# Side-chain swaps in a nanobody against ribosomal protein bS6c

The binder covers a face of β-strands and the neighbouring loops on small ribosomal subunit protein bS6c, from red algae of the class Florideophyceae. This surface mixes nonpolar side chains with tyrosines and charged groups. All structures and changes in binding described here are predictions, and none has been measured.

Target sequence: MNLNQYEIIYILKPDVTEAVNLELVNSYKSLLKKNGGQNIVVQHRGRRHLSYNISQYYDGIYVQVNYESNGSLVGIIEKSMRFNENILRYLTVKKS

Starting nanobody: EVQLVESGGGLVQAGGSLRLSCVASGIPIDDMGNAWYRQPPGNERDWVATITPFSTSYADSVKGRFTVSRDNAKNTLYLQMNSLEPEDTATYYCWDAFDRIWGQGTLVTVSS

The two are predicted to dock like this:
């Protein structure tokens, strides 16, 4: 089975606590593992200033997740992120 | 008004180069990610390249020949296309991930 490499960037509201951030990371890692995701790497990119505000927020907390999967997982995790109130934006990039 | 406007397309001979531009107005383009897509005549729109604050990525068919970049001061996305082949003939579109909007496209024709 051939696996593709994916990268997600998601932006959290800047008022999210470190505890909530960790809970979300663990939740997304679990969702990826449950659905066949492999080689999951999370990088916390920190708070960054946004060039213009999103819903009155001028900063966002950036998180990067790299994983390998057969492709069907992209829709599953993006749907979960779309409905999470703490996520301002998300983007999946196919790396391979 | 919020829009993306591509330019720089045209007719070029195989082996030639073109530089496409995508100027954003009403939004900045540097907060998340931007991409180039292309639609060959009679075909579906295909992904070409993506740039984010952290990385770039390319479709296999363009790796080593195309380079995506951004100039934040000009709010402009670029696609440098080298060693063009007739198979690169398409309408090229830019896309912004932050607001999920498309440009109108610019036609590139590569003749043999």
């Amino acid at each position: 089975m051939n696996l593709n490499q994916y990268e997600i960037i998601y932006i959290l509201k800047p008022d999210v606590t470190e505890a909530v951030n960790l809970e979300l990371v663990n939740s997304y890692k679990s969702l990826l593992k449950k659905n066949g995701g492999q080689n999951i790497v999370v990088q916390h990119r920190g708070r960054r200033h946004l060039s213009y505000n999103i819903s009155q927020y001028y900063d966002g907390i950036y998180v990067q997740v790299n994983y390998e999967s057969n492709g069907s997982l992209v829709g599953i995790i993006e749907k979960s992120m779309r409905f999470n109130e703490n996520i301002l934006r998300y983007l999946t990039v196919k790396k391979s | 008004e919020v829009q993306l406007v591509e330019s720089g397309g045209g007719l070029v001979q195989a082996g030639g180069s073109l530089r496409l531009s995508c100027v954003a107005s009403g939004i900045p383009i540097d907060d998340m990610g931007n991409a180039w897509y292309r639609q060959p005549p009679g075909n579906e729109r295909d992904w070409v390249a993506t740039i984010t604050p952290f990385s770039t990525s390319y479709a296999d068919s363009v790796k080593g020949r195309f380079t995506v970049s951004r100039d934040n001061a000009k709010n402009t996305l670029y696609l440098q296309m080298n060693s063009l082949e007739p198979e690169d003939t398409a309408t090229y579109y830019c896309w912004d991930a932050f607001d999920r909007i498309w440009g109108q496209g610019t036609l590139v024709t590569v003749s043999s």

Numbering is sequential along each chain, with no antibody scheme. At the start, the nanobody's CDR1 lies by the target's S51–Y52 loop and reaches strand residues I9, I11 and L91. CDR2 spans the target from R45 to K95, and CDR3 meets its Y52, R89 and L91. Every swap is made in the binder, and each candidate is built on and compared with the best design so far.

Candidate 1. With S55I/F98L, the nanobody is far less likely to bind, by the model. In CDR2, S55 hydrogen-bonds to target E7 and K95, which an isoleucine side chain cannot do. In CDR3, F98 rests against target Y52, I54 and R89, and leucine offers less surface. Either loss could matter, but no reliable complex emerges to show which.

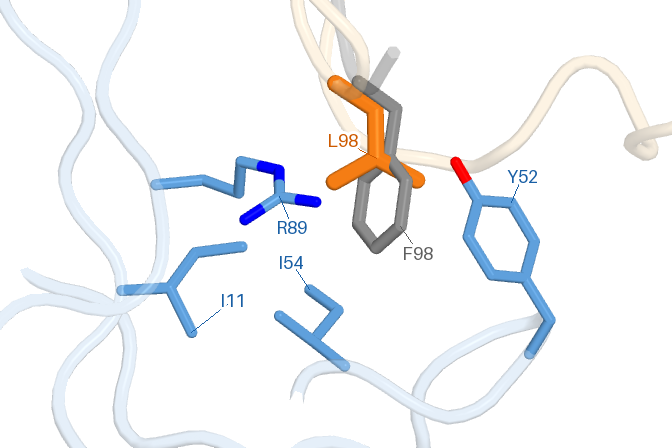
F98L beside target I11, Y52, I54 and R89, with the old side chain gray, the new one orange and the target's residues blue. Dashes in these pictures mark polar contacts in a single prediction; the text follows the consensus of the predictions, so the two can differ.

Candidate 2. P28L/D31E/S55R/R100T also makes binding much less likely in the model, which cannot place the binder with confidence. In CDR1, P28 touches target S51 and Y52, while D31 hydrogen-bonds to S51, an arrangement that longer glutamate may not fit. Arginine at 55 would bring positive charge near target K95. CDR3's R100, bonded to the target's Y90 backbone, gives way to a much shorter residue. The effects cannot be separated.

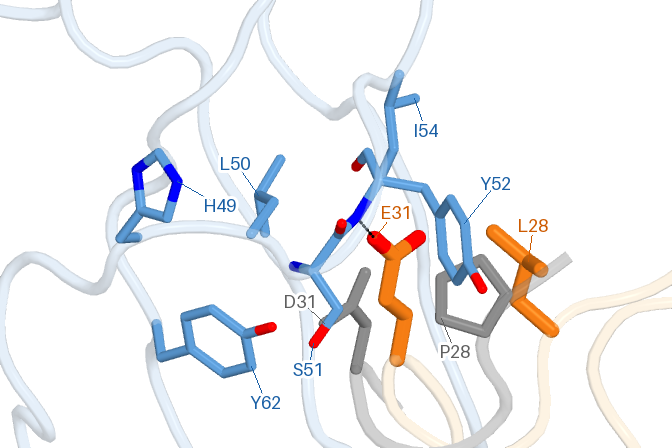
D31E and P28L near target L50, S51, Y52 and Y62.

Candidate 3. G33A alone sharply lowers the predicted likelihood of binding. This CDR1 glycine only grazes target L91, and the alanine version has no dependable placement. So faint a contact does not explain the result. The loop may need glycine's backbone freedom, or lack room for a methyl group.

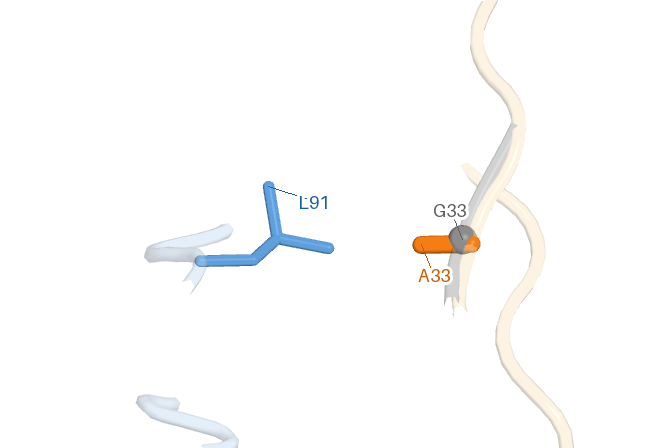
G33A next to target L91.

Candidate 4. F98W/D99S is more likely to bind, by the model. In CDR3, the larger ring of W98 gives up target I54 but reaches I11 and L50, while keeping Y52 and the backbone hydrogen bond to R89. S99 still touches Y52, without aspartate's hydrogen bond to it or salt bridge to R89. Binder D31 gains a bond to the Y52 backbone. Broader nonpolar contact plausibly outweighs the lost charge pair, though neither swap is tested alone. Both are carried forward.

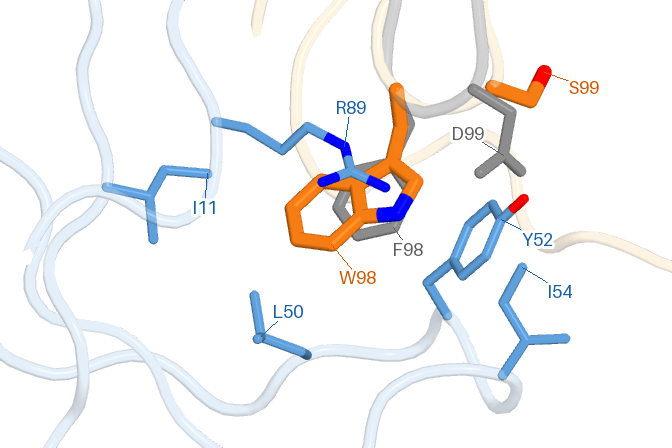
F98W and D99S among target I11, L50, Y52, I54 and R89.

Candidate 5. The model rates F54Q/A97Y far less likely to bind. CDR2's F54 lies across target I9, R45, Y62 and Q64, and glutamine replaces that flat nonpolar face with a flexible polar chain. CDR3's small A97 sits against target L91, where tyrosine may be too bulky. With no trustworthy structure, both explanations remain inferences.

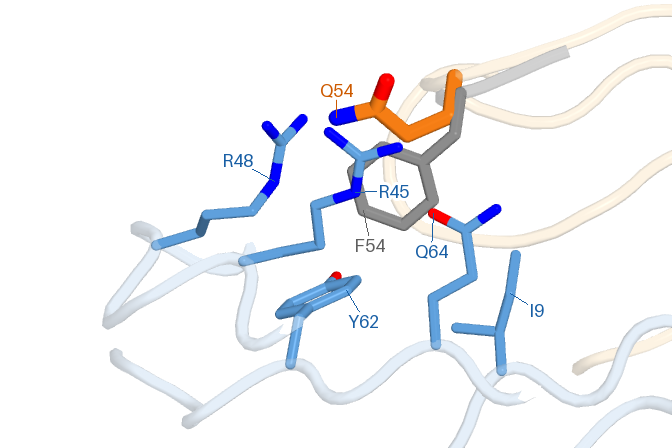
F54Q, with the variant laid onto the earlier design's pose, near target I9, R45, Y62 and Q64.

Candidate 6. I27K/F54W brings another steep fall in the modelled chance of binding, and leaves the binder's position uncertain. Lysine puts a charge where CDR1's I27 leans on target Y52. Tryptophan keeps position 54 aromatic but enlarges it, so the site around target I9 and Y62 may be selective for shape. The lysine could equally be responsible.

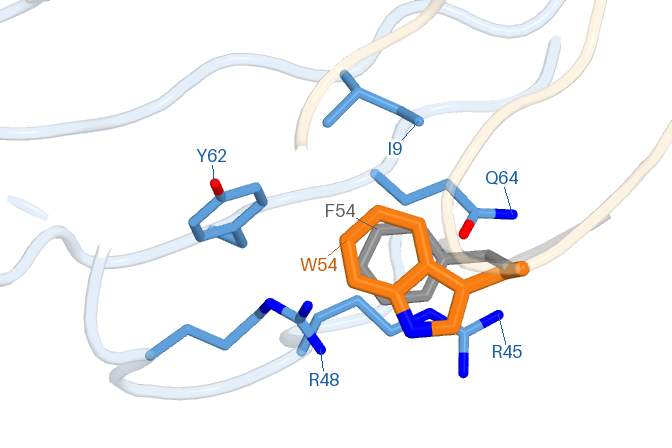
F54W among target I9, R45, R48, Y62 and Q64.

Candidate 7. S57N leaves the nanobody about as likely to bind, by the model. Serine at this CDR2 position simply touches target K95, whereas asparagine hydrogen-bonds to it and reaches V93. Meanwhile, binder S55 and the T56 backbone lose their own bonds to K95, so gains and losses appear to cancel. The swap is not kept.

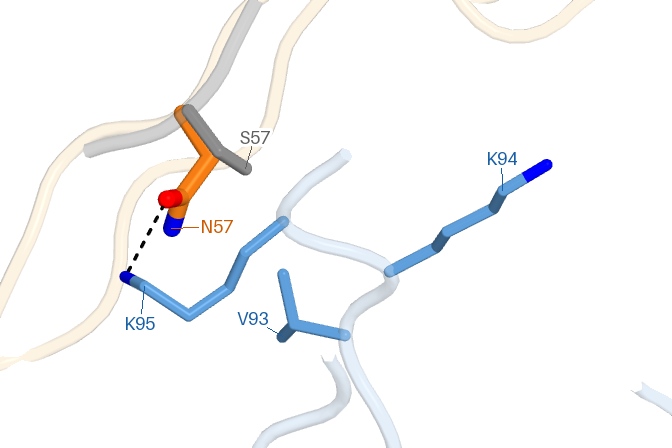
S57N beside target V93, K94 and K95.

Candidate 8. For S57I/W98Y, predicted binding becomes far less likely. I57 touches target V93 and K95, but binder S55 and T56 lose their bonds to K95, with no asparagine to replace them. Y98 retains target R89 and picks up I54, yet lets go of I11, L50 and Y52. Binder D31 also loses its bond to the Y52 backbone. Both ends of the interface suffer, so neither swap takes sole blame.

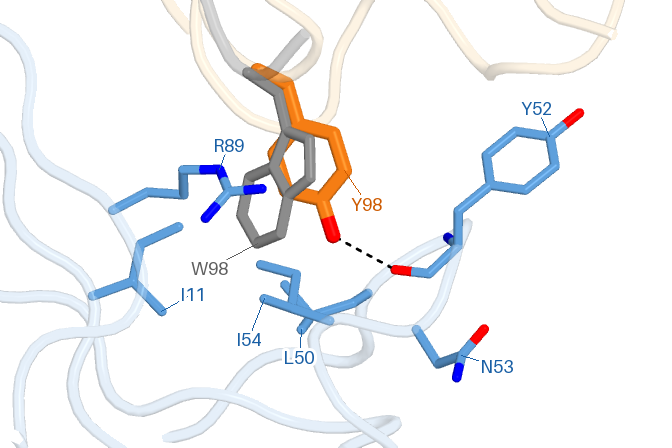
W98Y near target I11, L50, Y52, I54 and R89.

Candidate 9. D30E/D31G/A97L/R100K is less likely to bind, according to the model. In CDR1, E30 preserves the hydrogen bond to target S51, but G31 loses aspartate's hold on L50, S51, Y52 and Y62. In CDR3, L97 still meets L91, while K100 drops a faint contact with Y90. Binder T52 gains a bond to target E7, but binder S57, W95 and W98 lose touch with K95, L91 and I11, respectively. This scattered loosening may explain the decline.

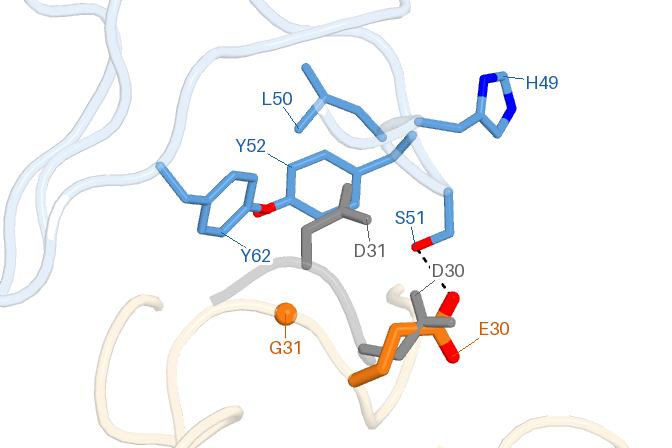
D31G and D30E by target L50, S51, Y52 and Y62.

Candidate 10. The model sees essentially no change in the likelihood of binding with P28R/D30E/D31G/S99N. R28 covers target S51 and Y52 as proline did, while E30 only brushes S51 and N99 only brushes Y52. G31 keeps just the backbone bond to target Y62. Evidently the aspartate at 31 is dispensable in this setting, and the CDR1 swaps shared with the previous candidate need not be harmful. W98/S99 remains the best design so far.

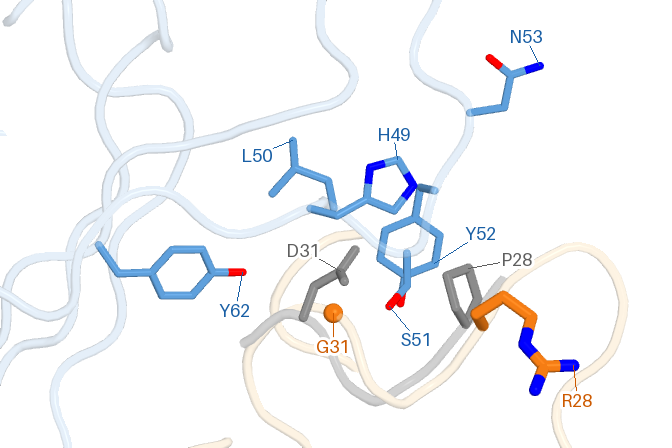
D31G and P28R near target L50, S51, Y52 and Y62.

Candidate 11. P28G/G33A reduces the predicted chance of binding. Without the proline ring, position 28 makes only glancing contact with target S51 and Y52, and binder W98 loses Y52 too. A33 comes no more firmly against L91 than glycine does. Added flexibility at 28 may contribute, but G33A has already been unfavorable alone.

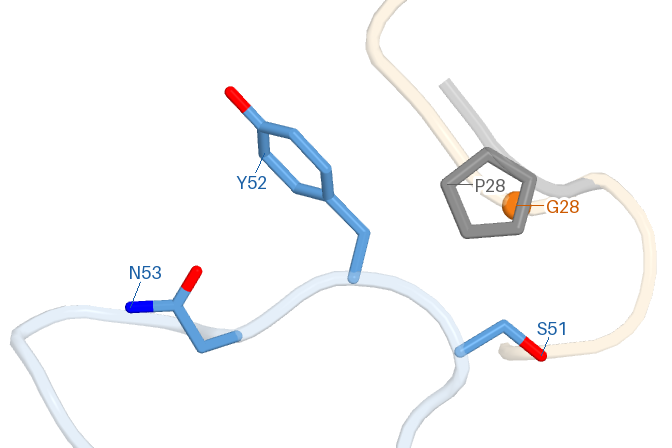
P28G beside target S51, Y52 and N53.

Candidate 12. D31L makes the nanobody more likely to bind, by the model. Leucine lies against target L50 and Y52 and retains the backbone bond to Y62. Aspartate's hydrogen bonds to the S51–Y52 loop disappear, as does binder D30's bond to S51. A charged group pays a price for shedding water, so a nonpolar side chain probably suits these leucine and tyrosine neighbours better. L31 is carried forward.

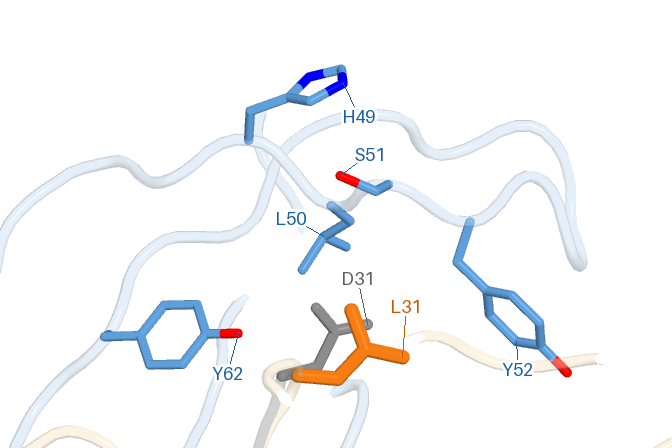
D31L against target L50, S51, Y52 and Y62.

Candidate 13. With I27V/F54N/S57Q/R100M, binding is much less likely in the model, and no convincing complex forms. The swaps shorten the side chain facing target Y52, remove the ring over I9 and Y62, lengthen the residue by K95 and remove a charge near Y90. Position 54 is again a suspect, although it has never changed alone.

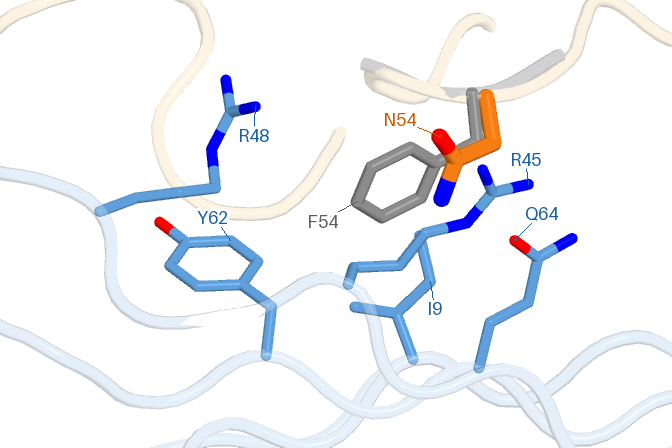
F54N, with the variant laid onto the earlier design's pose, near target I9, R45, Y62 and Q64.

Candidate 14. P28T/G33A comes out less likely to bind, by the model. T28 keeps target S51 but loses Y52, and A33 still merely skims L91. Binder T52 gains a bond to target E7, while binder W95 parts from L91. Every candidate carrying A33 has fared worse, so this says little about threonine at 28.

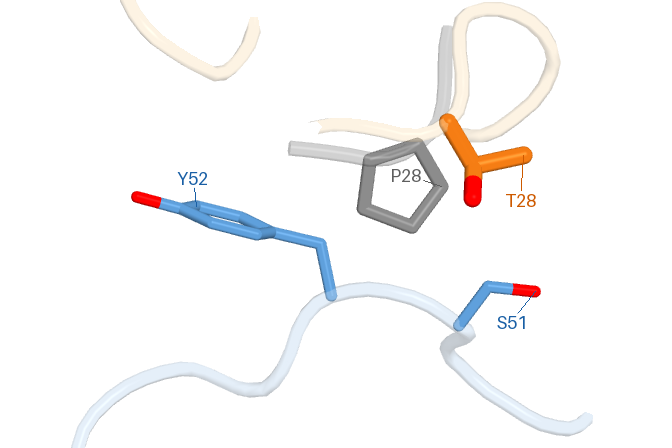
P28T next to target S51 and Y52.

Candidate 15. I29V/M32L/S57N/S99L raises the modelled likelihood of binding. In CDR1, position 29 has no lasting target contact before or after, while L32 trades target R89 for I9 and keeps I11, Y90 and L91. N57 again touches V93 and takes over bonding to K95 from binder S55 and T56. L99 meets target Y52, from which serine had drifted. Since S57N was neutral earlier, the leucines' nonpolar contacts are a plausible source of the gain. All four swaps are kept.

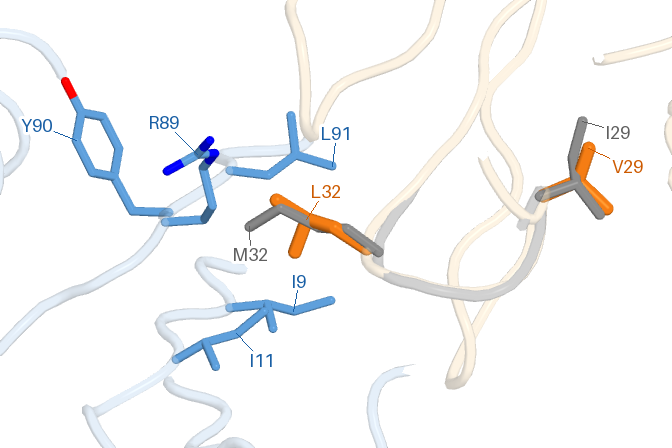
M32L and I29V, with target I9, I11, R89, Y90 and L91.

Candidate 16. The model finds I27V/L32Y less likely to bind. The shorter V27 no longer reaches target Y52. Y32 keeps leucine's neighbours, adds R89 and hydrogen-bonds to the target backbone at I9, Y90 and L91. Extra contacts do not guarantee a gain: burying a bulky polar ring may be costly, or the loss at 27 may dominate.

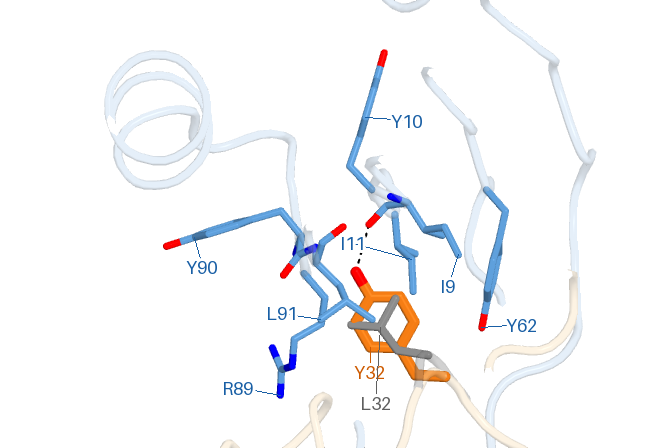
L32Y among target I9, I11, R89, Y90 and L91.

Candidate 17. P28T/P53I is more likely to bind, by the model. The binder shifts on the target, and T28 retains Y52 but leaves S51. In CDR2, proline had only grazed target I9 and R48, whereas I53 rests against Y62. Binder D30 moves against S51 and Y52, and framework W47 bonds to the target's K94 backbone. Binder L31 loses L50 and Y62, and L32 loses I9. Replacing the prolines may let the loops settle differently, though their contributions cannot be separated. Both swaps are kept.

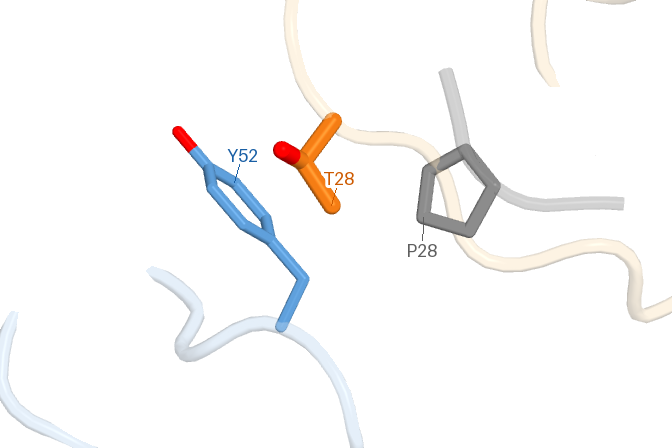
P28T beside target Y52, with the old binder laid onto the new pose.

The best design overall carries P28T/I29V/D31L/M32L/P53I/S57N/F98W/S99L, counting position 99 from its intermediate serine, which replaced the original D99. By the model, it is far more likely to bind than the starting nanobody, and its interface is predicted with confidence.

Final nanobody: EVQLVESGGGLVQAGGSLRLSCVASGITVDLLGNAWYRQPPGNERDWVATITIFSTNYADSVKGRFTVSRDNAKNTLYLQMNSLEPEDTATYYCWDAWLRIWGQGTLVTVSS

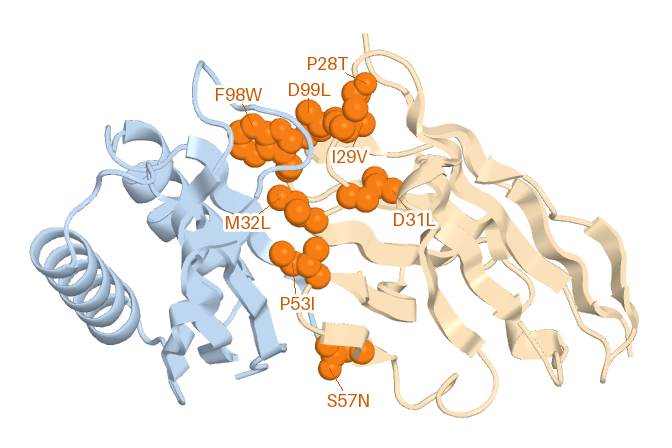
The whole final complex, with the target pale blue, the binder pale orange and side chains that differ from the start as orange spheres.

For this target, the predictions favor nonpolar cover over the strands. That means binder F54 across target I9, R45, Y62 and Q64, with I53 against Y62, L32 and small A97 against L91, and W98 against R89 and Y90. Leucines at 31 and 99 arrive in improved candidates, but make no steady contact in the final arrangement.

Around this centre, the predictions favor well-placed polar groups. Binder T52 and S55 hydrogen-bond to target E7, binder W47 and T50 bond to the K94 backbone, and N57 lies against K95. Binder T28 and D30 meet target Y52, while D30 and R100 form salt bridges with target R89 and E78, respectively.

The clearest swap to avoid is G33A. The predictions also discourage replacing F54, S55 or I27, and putting tyrosine at 32, 97 or 98, although those changes were only tried alongside others. Adding hydrogen bonds is no reliable guide here, and a nonpolar side chain that fits can be worth more in the model than the bonds it displaces.